Engineer: The target is a hotdog fold thioesterase from Bacteroidota: METLGVQFIERGKDFLLACMPIHSGVYQPMGCLHGGATVALAESTGSMLSLLYINRDNQCAMGLEISANHIRSKKEGTLFAKAEMLYNGKRTHVIQINIHDENKLLISFCKMTNIIYLKYPTH

The starting nanobody, numbered sequentially, is: QVQLQESGGGLVQSGGSLRLSCAASRNISRLVYMGWYRQAPGNQRELVASILKGGATFYVDSVKGRFTISRDIAENTVYLQMNSLNPEDTAVYYCKGVQIIRGQKVVYWGKGTQVTVSS

Co-folded model of the target and the binder:
């Protein structure tokens, strides 16, 4: 995600906000936003939110599923992803990720499921 | 580099109002995000309200309807209007700005302004 320029800019009680500038590496020919880049932003933000909730000394989070509905395209400016924890289970996180522009106009609606497991078996 | 300076804090009685200002040394239209945060003694710094480059705002539940974030691009200033204050709003209030330069996040913080709400 470093190539796409994803940056985490804010953490609240139950959410994480990231941004990604729209540049040549993230759009299709004709200057429209690439759907894959939008999903990558969503996945990066949702995965990071899970990591903030687990004990990273002995737990891992792995993406089980991500779904996306691309509502609008955008040619320039900055995308924001707001990941919100919908379900904070012992073995599963369900996360909503809304991707929007600077004006909070919805670009994509995403949902991610992460599996939480032990890094290595302990006694 | 952007310098942020908060002002407008002080002592106010419960139910009162204050308006905080965050003056920036550079054009705030370059910032993708600006926010107000607060930190009470013994607590972590927490988000209060934020405003995106395009003007969209966000408020935490505890301040919705009482606080209003706004900005004046010509004056390079972000404001926090705080109404119906209660003692739980007592904290140091900080202004944060975020800029993306060549794909890198640069975070600016002000030094803070004290708000004290007496019962």
């Amino acid at each position: 995600m470093e190539t796409l320029g994803v940056q985490f800019i804010e953490r609240g009680k139950d959410f994480l906000l990231a941004c990604m500038p729209i540049h040549s590496g993230v759009y299709q020919p004709m200057g429209c936003l690439h759907g894959g880049a939008t999903v990558a932003l969503a996945e990066s933000t949702g995965s990071m939110l899970s990591l903030l909730y687990i004990n990273r000394d002995n737990q891992c989070a792995m993406g089980l599923e991500i779904s996306a509905n691309h509502i609008r395209s955008k040619k320039e400016g900055t995308l924001f992803a707001k990941a919100e924890m919908l379900y904070n289970g012992k073995r599963t996180h369900v996360i909503q990720i809304n991707i929007h522009d600077e004006n909070k106009l919805l670009i994509s609606f995403c949902k991610m499921t992460n599996i939480i497991y032990l890094k290595y078996p302990t006694h | 580099q952007v310098q942020l300076q908060e002002s407008g804090g002080g002592l106010v009685q419960s139910g009162g109002s204050l308006r905080l200002s965050c003056a920036a040394s550079r054009n705030i239209s370059r910032l993708v995000y600006m926010g107000w945060y607060r930190q009470a003694p013994g607590n972590q710094r927490e988000l209060v309200a934020s405003i995106l480059k395009g003007g969209a705002t966000f408020y935490v539940d505890s301040v919705k309807g009482r606080f209003t974030i706004s900005r004046d691009i010509a004056e390079n200033t972000v404001y926090l209007q705080m109404n119906s204050l209660n003692p739980e709003d007592t904290a140091v209030y900080y202004c944060k700005g975020v800029q993306i330069i060549r794909g890198q996040k640069v975070v600016y913080w002000g030094k803070g302004t004290q708000v004290t709400v007496s019962s």

Analyst: All structures and binding outcomes here are computed predictions, not measurements.

Engineer: Binder F58, in CDR2, rests against target F15. Should the F58N variant bind worse than the starting design?

Analyst: No, it is predicted to bind better and becomes the current lead. N58 hydrogen bonds to target E10 and K82, suggesting that a small amide suits these charged neighbours better than a ring. Binder S50 also replaces Y37 in bonding to target E10.

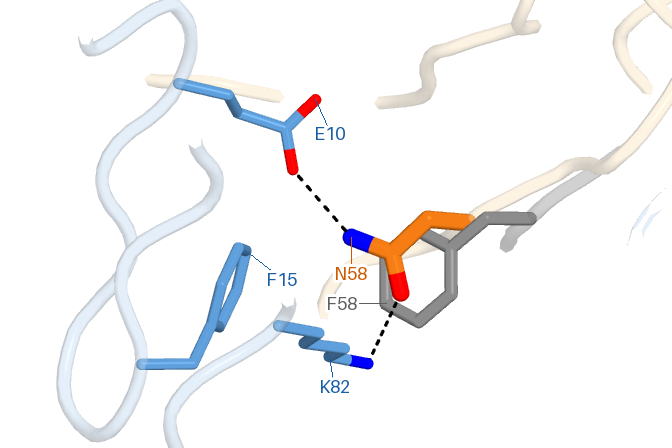
F58N beside target E10, F15 and K82, with the old side chain gray, the new one orange and the target blue. These views use one predicted model apiece and draw its polar contacts as dashes; only those that persist from model to model count as bonds in the text.

Engineer: Binder A56 touches target K104, while V98 in CDR3 grazes target I9. Does A56Q+V98I make a better binder?

Analyst: Yes, a far better one in the prediction, so both carry forward. The pose shifts, with Q56 lying against target K82 and H100 and hydrogen bonding to the backbone at F80 and N98. I98 covers target I9 and E10. Both probably fill space better, but their contributions cannot be separated.

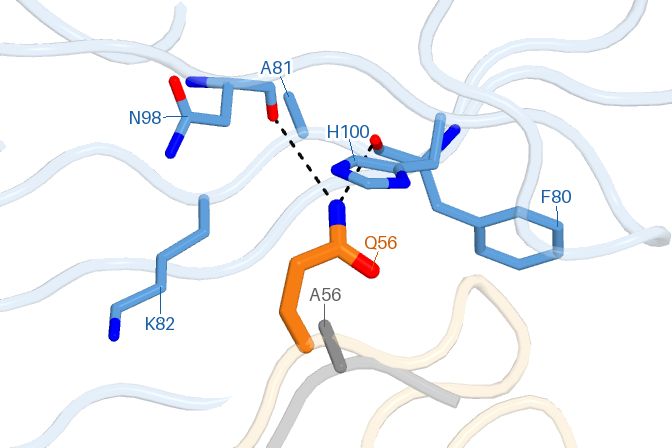
A56Q near target F80, K82, N98 and H100, with the old binder laid onto the new pose.

Engineer: With I98 now against target I9 and E10, would you call I98M stronger or weaker?

Analyst: Much weaker, as modelled. M98 keeps target I9 but loses E10, and binder V32, Y33 and L47 each lose a hydrophobic contact. Flexible methionine may fit this strand less snugly than branched isoleucine.

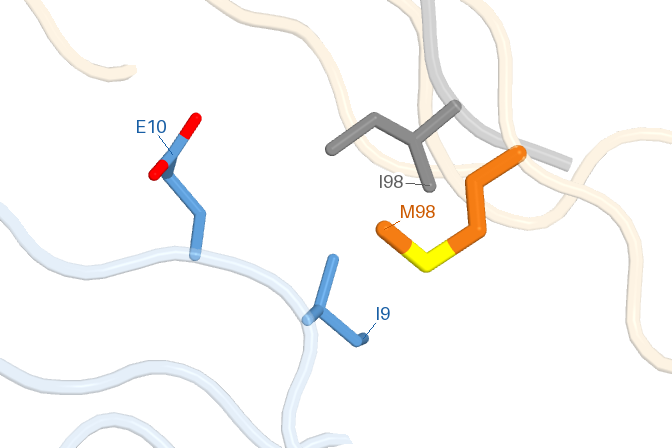
I98M beside target I9 and E10.

Engineer: Binder L52, in CDR2, meets target L17 and F80. Predict the consequence of L52F for target engagement.

Analyst: Probably no change, so L52 stays. The ring also reaches target I9 and A18, but leucine may already cover this hydrophobic patch adequately.

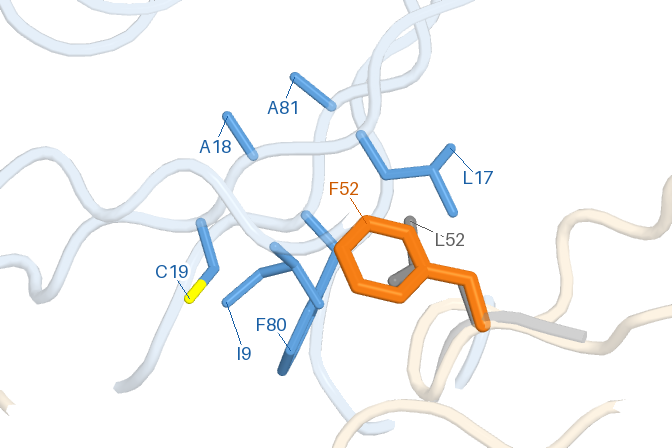
L52F among target I9, L17, A18 and F80.

Engineer: Binder G54 only skims target F80, H100, D101 and K104. Should G54N bind worse than the current lead?

Analyst: No, it is expected to bind better, and it joins the current lead. N54 contacts target F80 and E102 and hydrogen bonds to the D101 backbone. Anchoring CDR2 where the target strand enters a loop plausibly outweighs the backbone bond that binder Q56 loses.

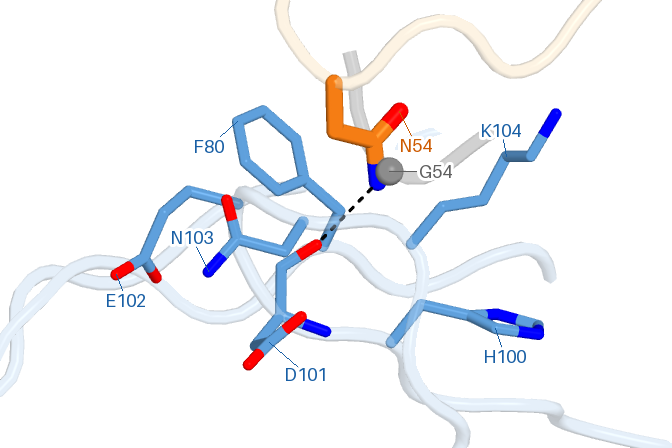
G54N beside target F80, D101 and E102.

Engineer: In CDR1, V32 touches target I9, and Y33 lies across target I9, E10 and L17. Does V32I+Y33F improve the binder?

Analyst: No, predicted binding is about the same, and neither is kept. I32 adds target C19 and F80, apparently to little benefit, while F33 preserves the tyrosine's contacts.

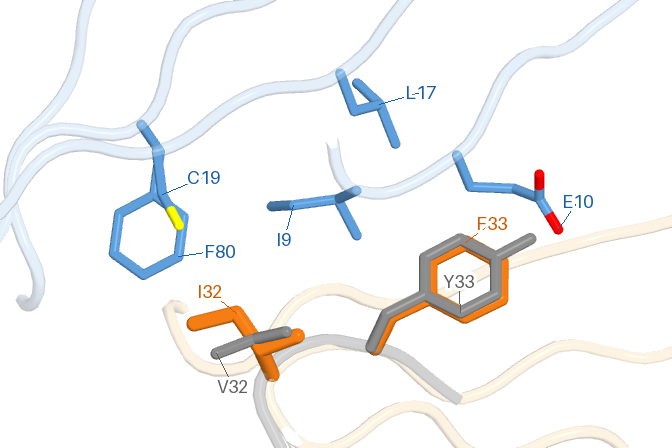
V32I+Y33F with target I9, E10, L17, C19 and F80.

Engineer: Binder N58 touches target F15 and bonds to K82, while K96 in CDR3 forms a salt bridge with target E10. Would N58Y+K96N be stronger or weaker?

Analyst: Much weaker by prediction, with no reliable placement on the target. Removing the charge pair and crowding position 58 are both possible causes.

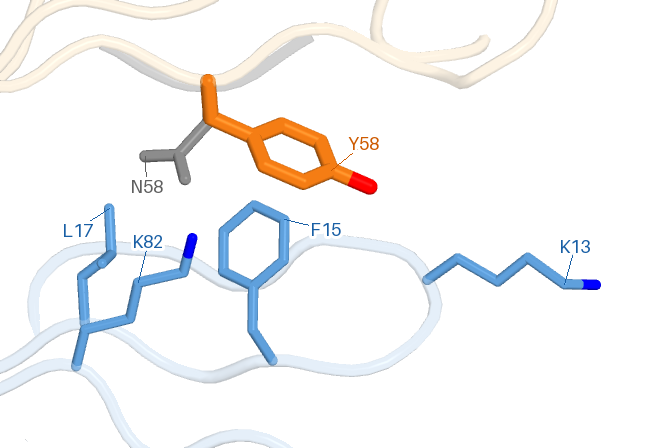
N58Y near target K13, F15, L17 and K82, with the variant laid onto the earlier pose.

Engineer: Binder Y33 still spans target I9, E10 and L17. What do you predict for engagement with Y33F alone?

Analyst: Probably no change, so tyrosine stays. Phenylalanine meets the same residues, which suggests that the hydroxyl is dispensable.

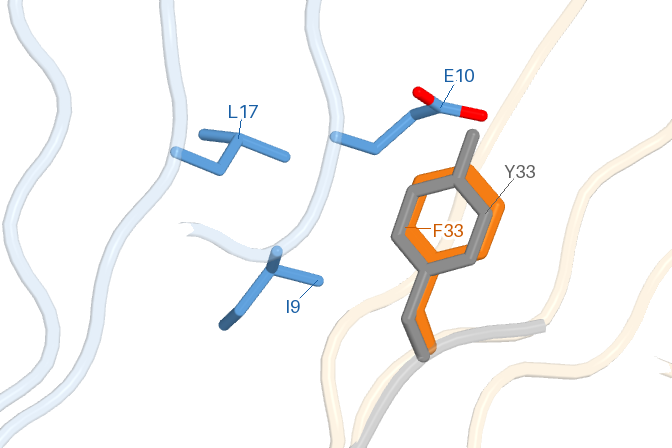
Y33F against target I9, E10 and L17.

Engineer: Should Y33R, replacing that same ring over target I9, E10 and L17, bind worse than the current lead?

Analyst: Yes, far worse in the prediction, and no dependable pose emerges. Arginine could in principle pair with target E10, but its charge probably suits the hydrophobic I9 and L17 poorly.

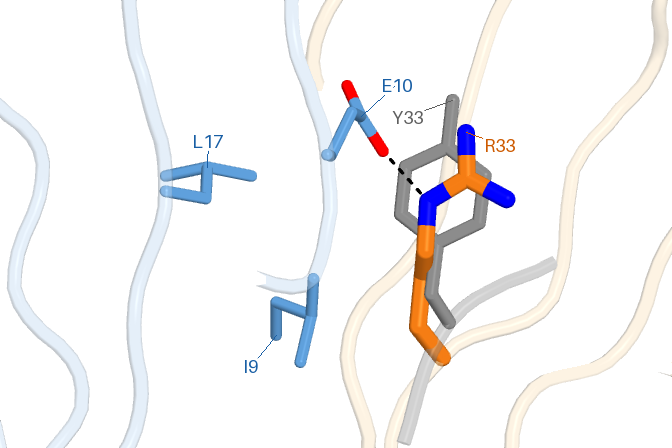
Y33R near target I9, E10 and L17.

Engineer: Back to binder I98, which covers target I9 and E10. Does I98Y make a better binder?

Analyst: No, a far worse one, as computed. Y98 touches target I9 and bonds to its backbone, but loses E10, and binder V32 comes off target I9. As with methionine, the shape seems wrong for the space, despite the added hydrogen bond.

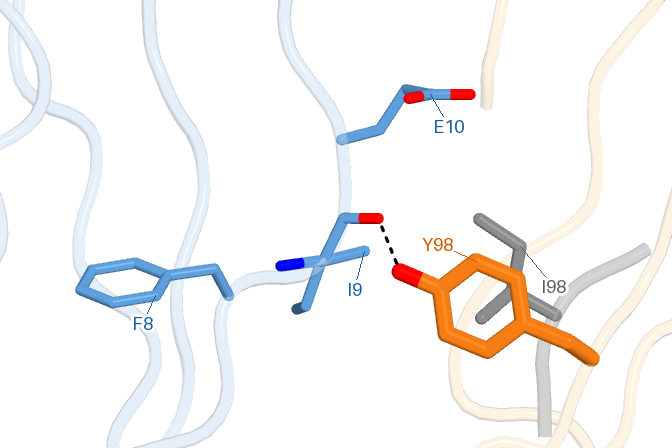
I98Y beside target F8, I9 and E10.

Engineer: Binder Q56 leans on target H100 and K104, and N58 engages target F15 and K82. Would you call Q56S+N58H stronger or weaker?

Analyst: Much weaker, as modelled. S56 hardly reaches target K104, and H58 keeps target F15 without the K82 bond. Either the shorter reach or the missing bond could be responsible.

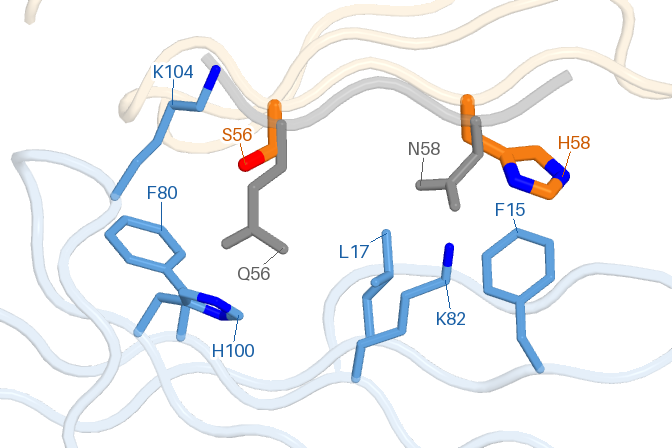
Q56S+N58H with target F15, K82, H100 and K104.

Engineer: Binder G55 just brushes target K104. Predict how G55R affects engagement.

Analyst: Probably no change, so glycine stays. R55 only grazes target N103 and K104, and likely remains mostly in solvent.

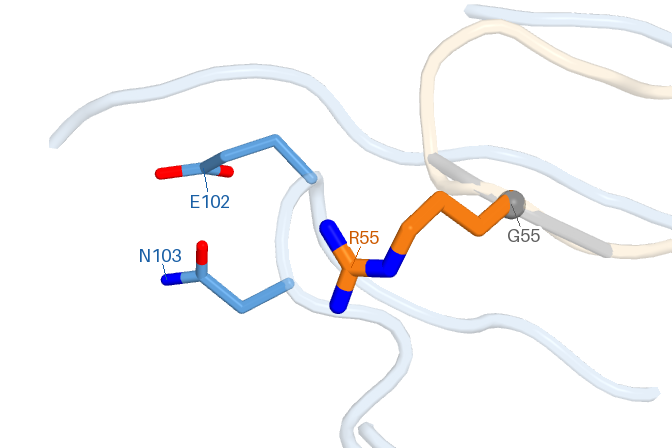
G55R near target E102 and N103.

Engineer: Binder K105, in CDR3, lies against target I9 and hydrogen bonds to its backbone. Should K105D bind worse than the current lead?

Analyst: Yes, it is predicted to be far worse, with no trustworthy pose. Aspartate is shorter, cannot donate that bond, and may be repelled by target E10.

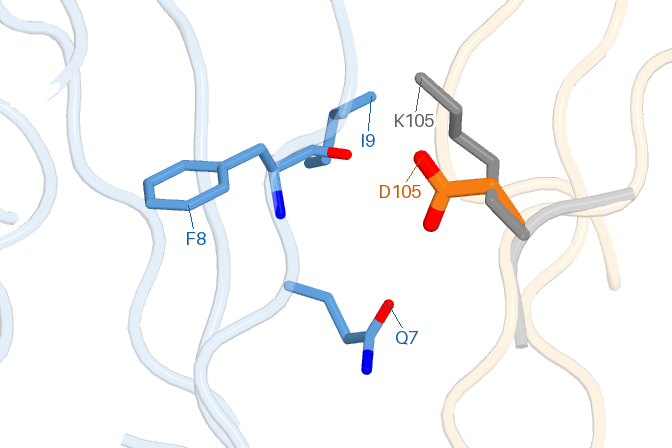
K105D near target Q7, F8 and I9, with the variant laid onto the earlier pose.

Engineer: Binder I100, also in CDR3, contacts target Q7. Does I100M improve binding?

Analyst: No, the prediction is about the same, so I100 stays. M100 adds target I9 and binder K105 pairs with target E10, but binder G103 loses its bond to target Q7. These changes may cancel.

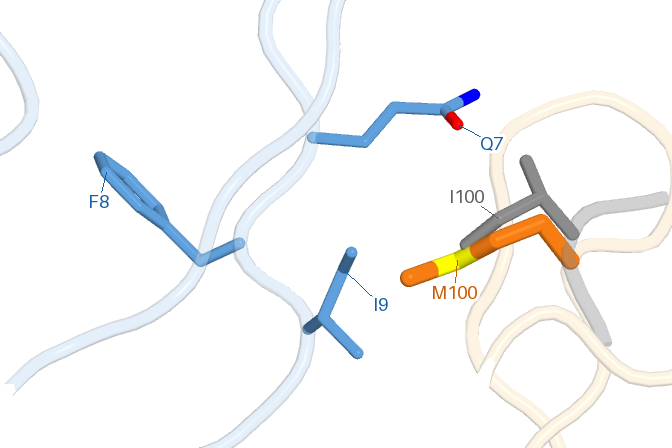
I100M beside target Q7, F8 and I9.

Engineer: Binder G103 makes that bond to target Q7 through its backbone. Would G103Q be stronger or weaker?

Analyst: Neither; predicted binding is comparable, and it is not kept. Q103 makes the same backbone bond, and its side chain adds no contact.

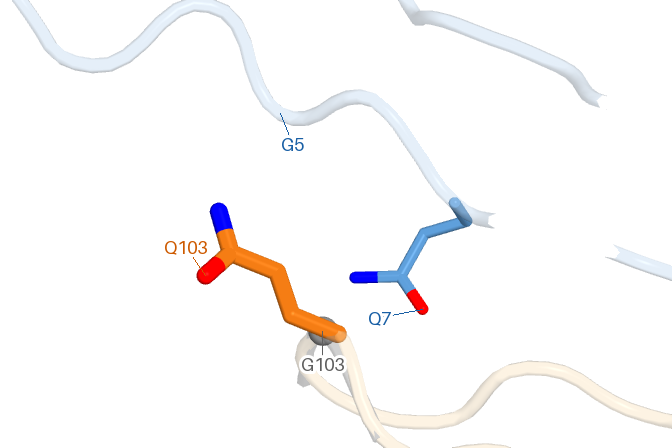
G103Q near target G5 and Q7.

Engineer: Binder Y33 covers target I9, E10 and L17, and N58 meets target F15 and K82. Predict the consequence of Y33N+N58F.

Analyst: Probably weaker engagement. N33 scarcely reaches target I9 and E10, while F58 lies against target F15, L17 and K82 without a hydrogen bond. Reversing the earlier gain at 58 likely hurts, and losing the ring at 33 may too.

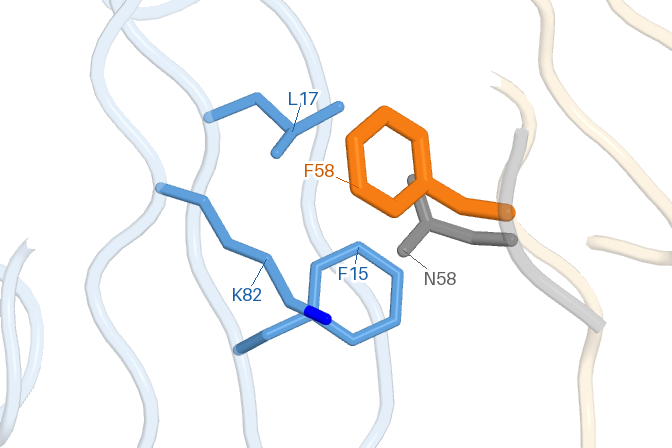
N58F beside target F15, L17 and K82.

Engineer: Returning to binder G103 and its backbone bond to target Q7, should G103N bind worse than the current lead?

Analyst: No, about the same is expected, so glycine stays. N103 keeps that bond and adds a side-chain bond to target Q7, which may merely replace one with water.

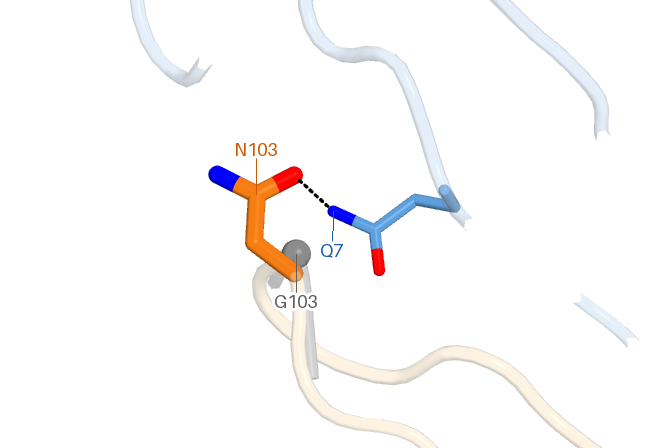
G103N beside target Q7.

Engineer: Binder Q56 touches target H100 and K104, while N58 touches target F15 and bonds to K82. Does Q56E+N58R make a better binder?

Analyst: No, a far worse one in the prediction. E56 only skims target K82 and K104 despite their opposite charge. R58 keeps target F15 but brings positive charge close to K82, and binder K96 loses its salt bridge with target E10. Repulsion and lost packing may both contribute.

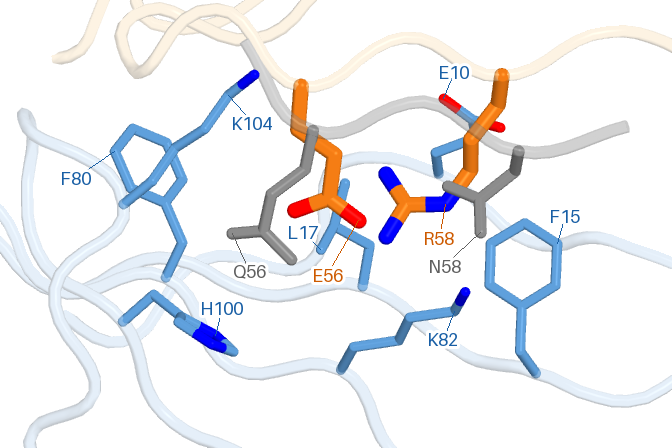
Q56E+N58R with target E10, F15, K82, H100 and K104.

Engineer: Which design comes out best overall?

Analyst: The one carrying G54N+A56Q+F58N+V98I, predicted to bind far better than the start, with a confidently modelled interface: QVQLQESGGGLVQSGGSLRLSCAASRNISRLVYMGWYRQAPGNQRELVASILKNGQTNYVDSVKGRFTISRDIAENTVYLQMNSLNPEDTAVYYCKGIQIIRGQKVVYWGKGTQVTVSS

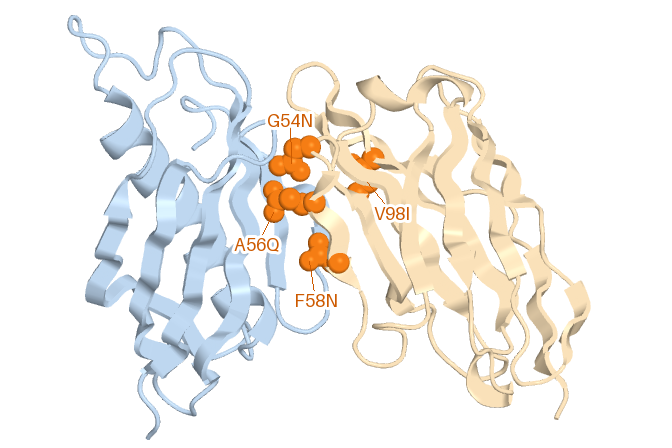
The final complex, with the target pale blue, the binder pale orange and side chains that differ from the start as orange spheres.

Engineer: What does this target want from a binder?

Analyst: The predictions favor hydrophobic cover over target I9, L17 and F80. On the binder, that means an aromatic ring at 33, compact, branched isoleucine at 98, and leucine or phenylalanine at 52. Beside these, they favor lysines at 96 and 105, facing target E10 and the I9 backbone, although 96 changes only in a paired mutation.

In CDR2 they favor neutral amides: N54 for the target D101 backbone, N58 for target K82, and Q56 against target H100 and K104, the last also supported only by paired mutations. Binder positions 32, 55, 100 and 103 tolerate the substitutions tried without gain, so extra contacts alone do not ensure improvement.

The predictions argue against arginine at 33, methionine or tyrosine at 98, and aspartate at 105. Every variant that replaces N58 with something bulkier also fares worse, though each carries a second mutation.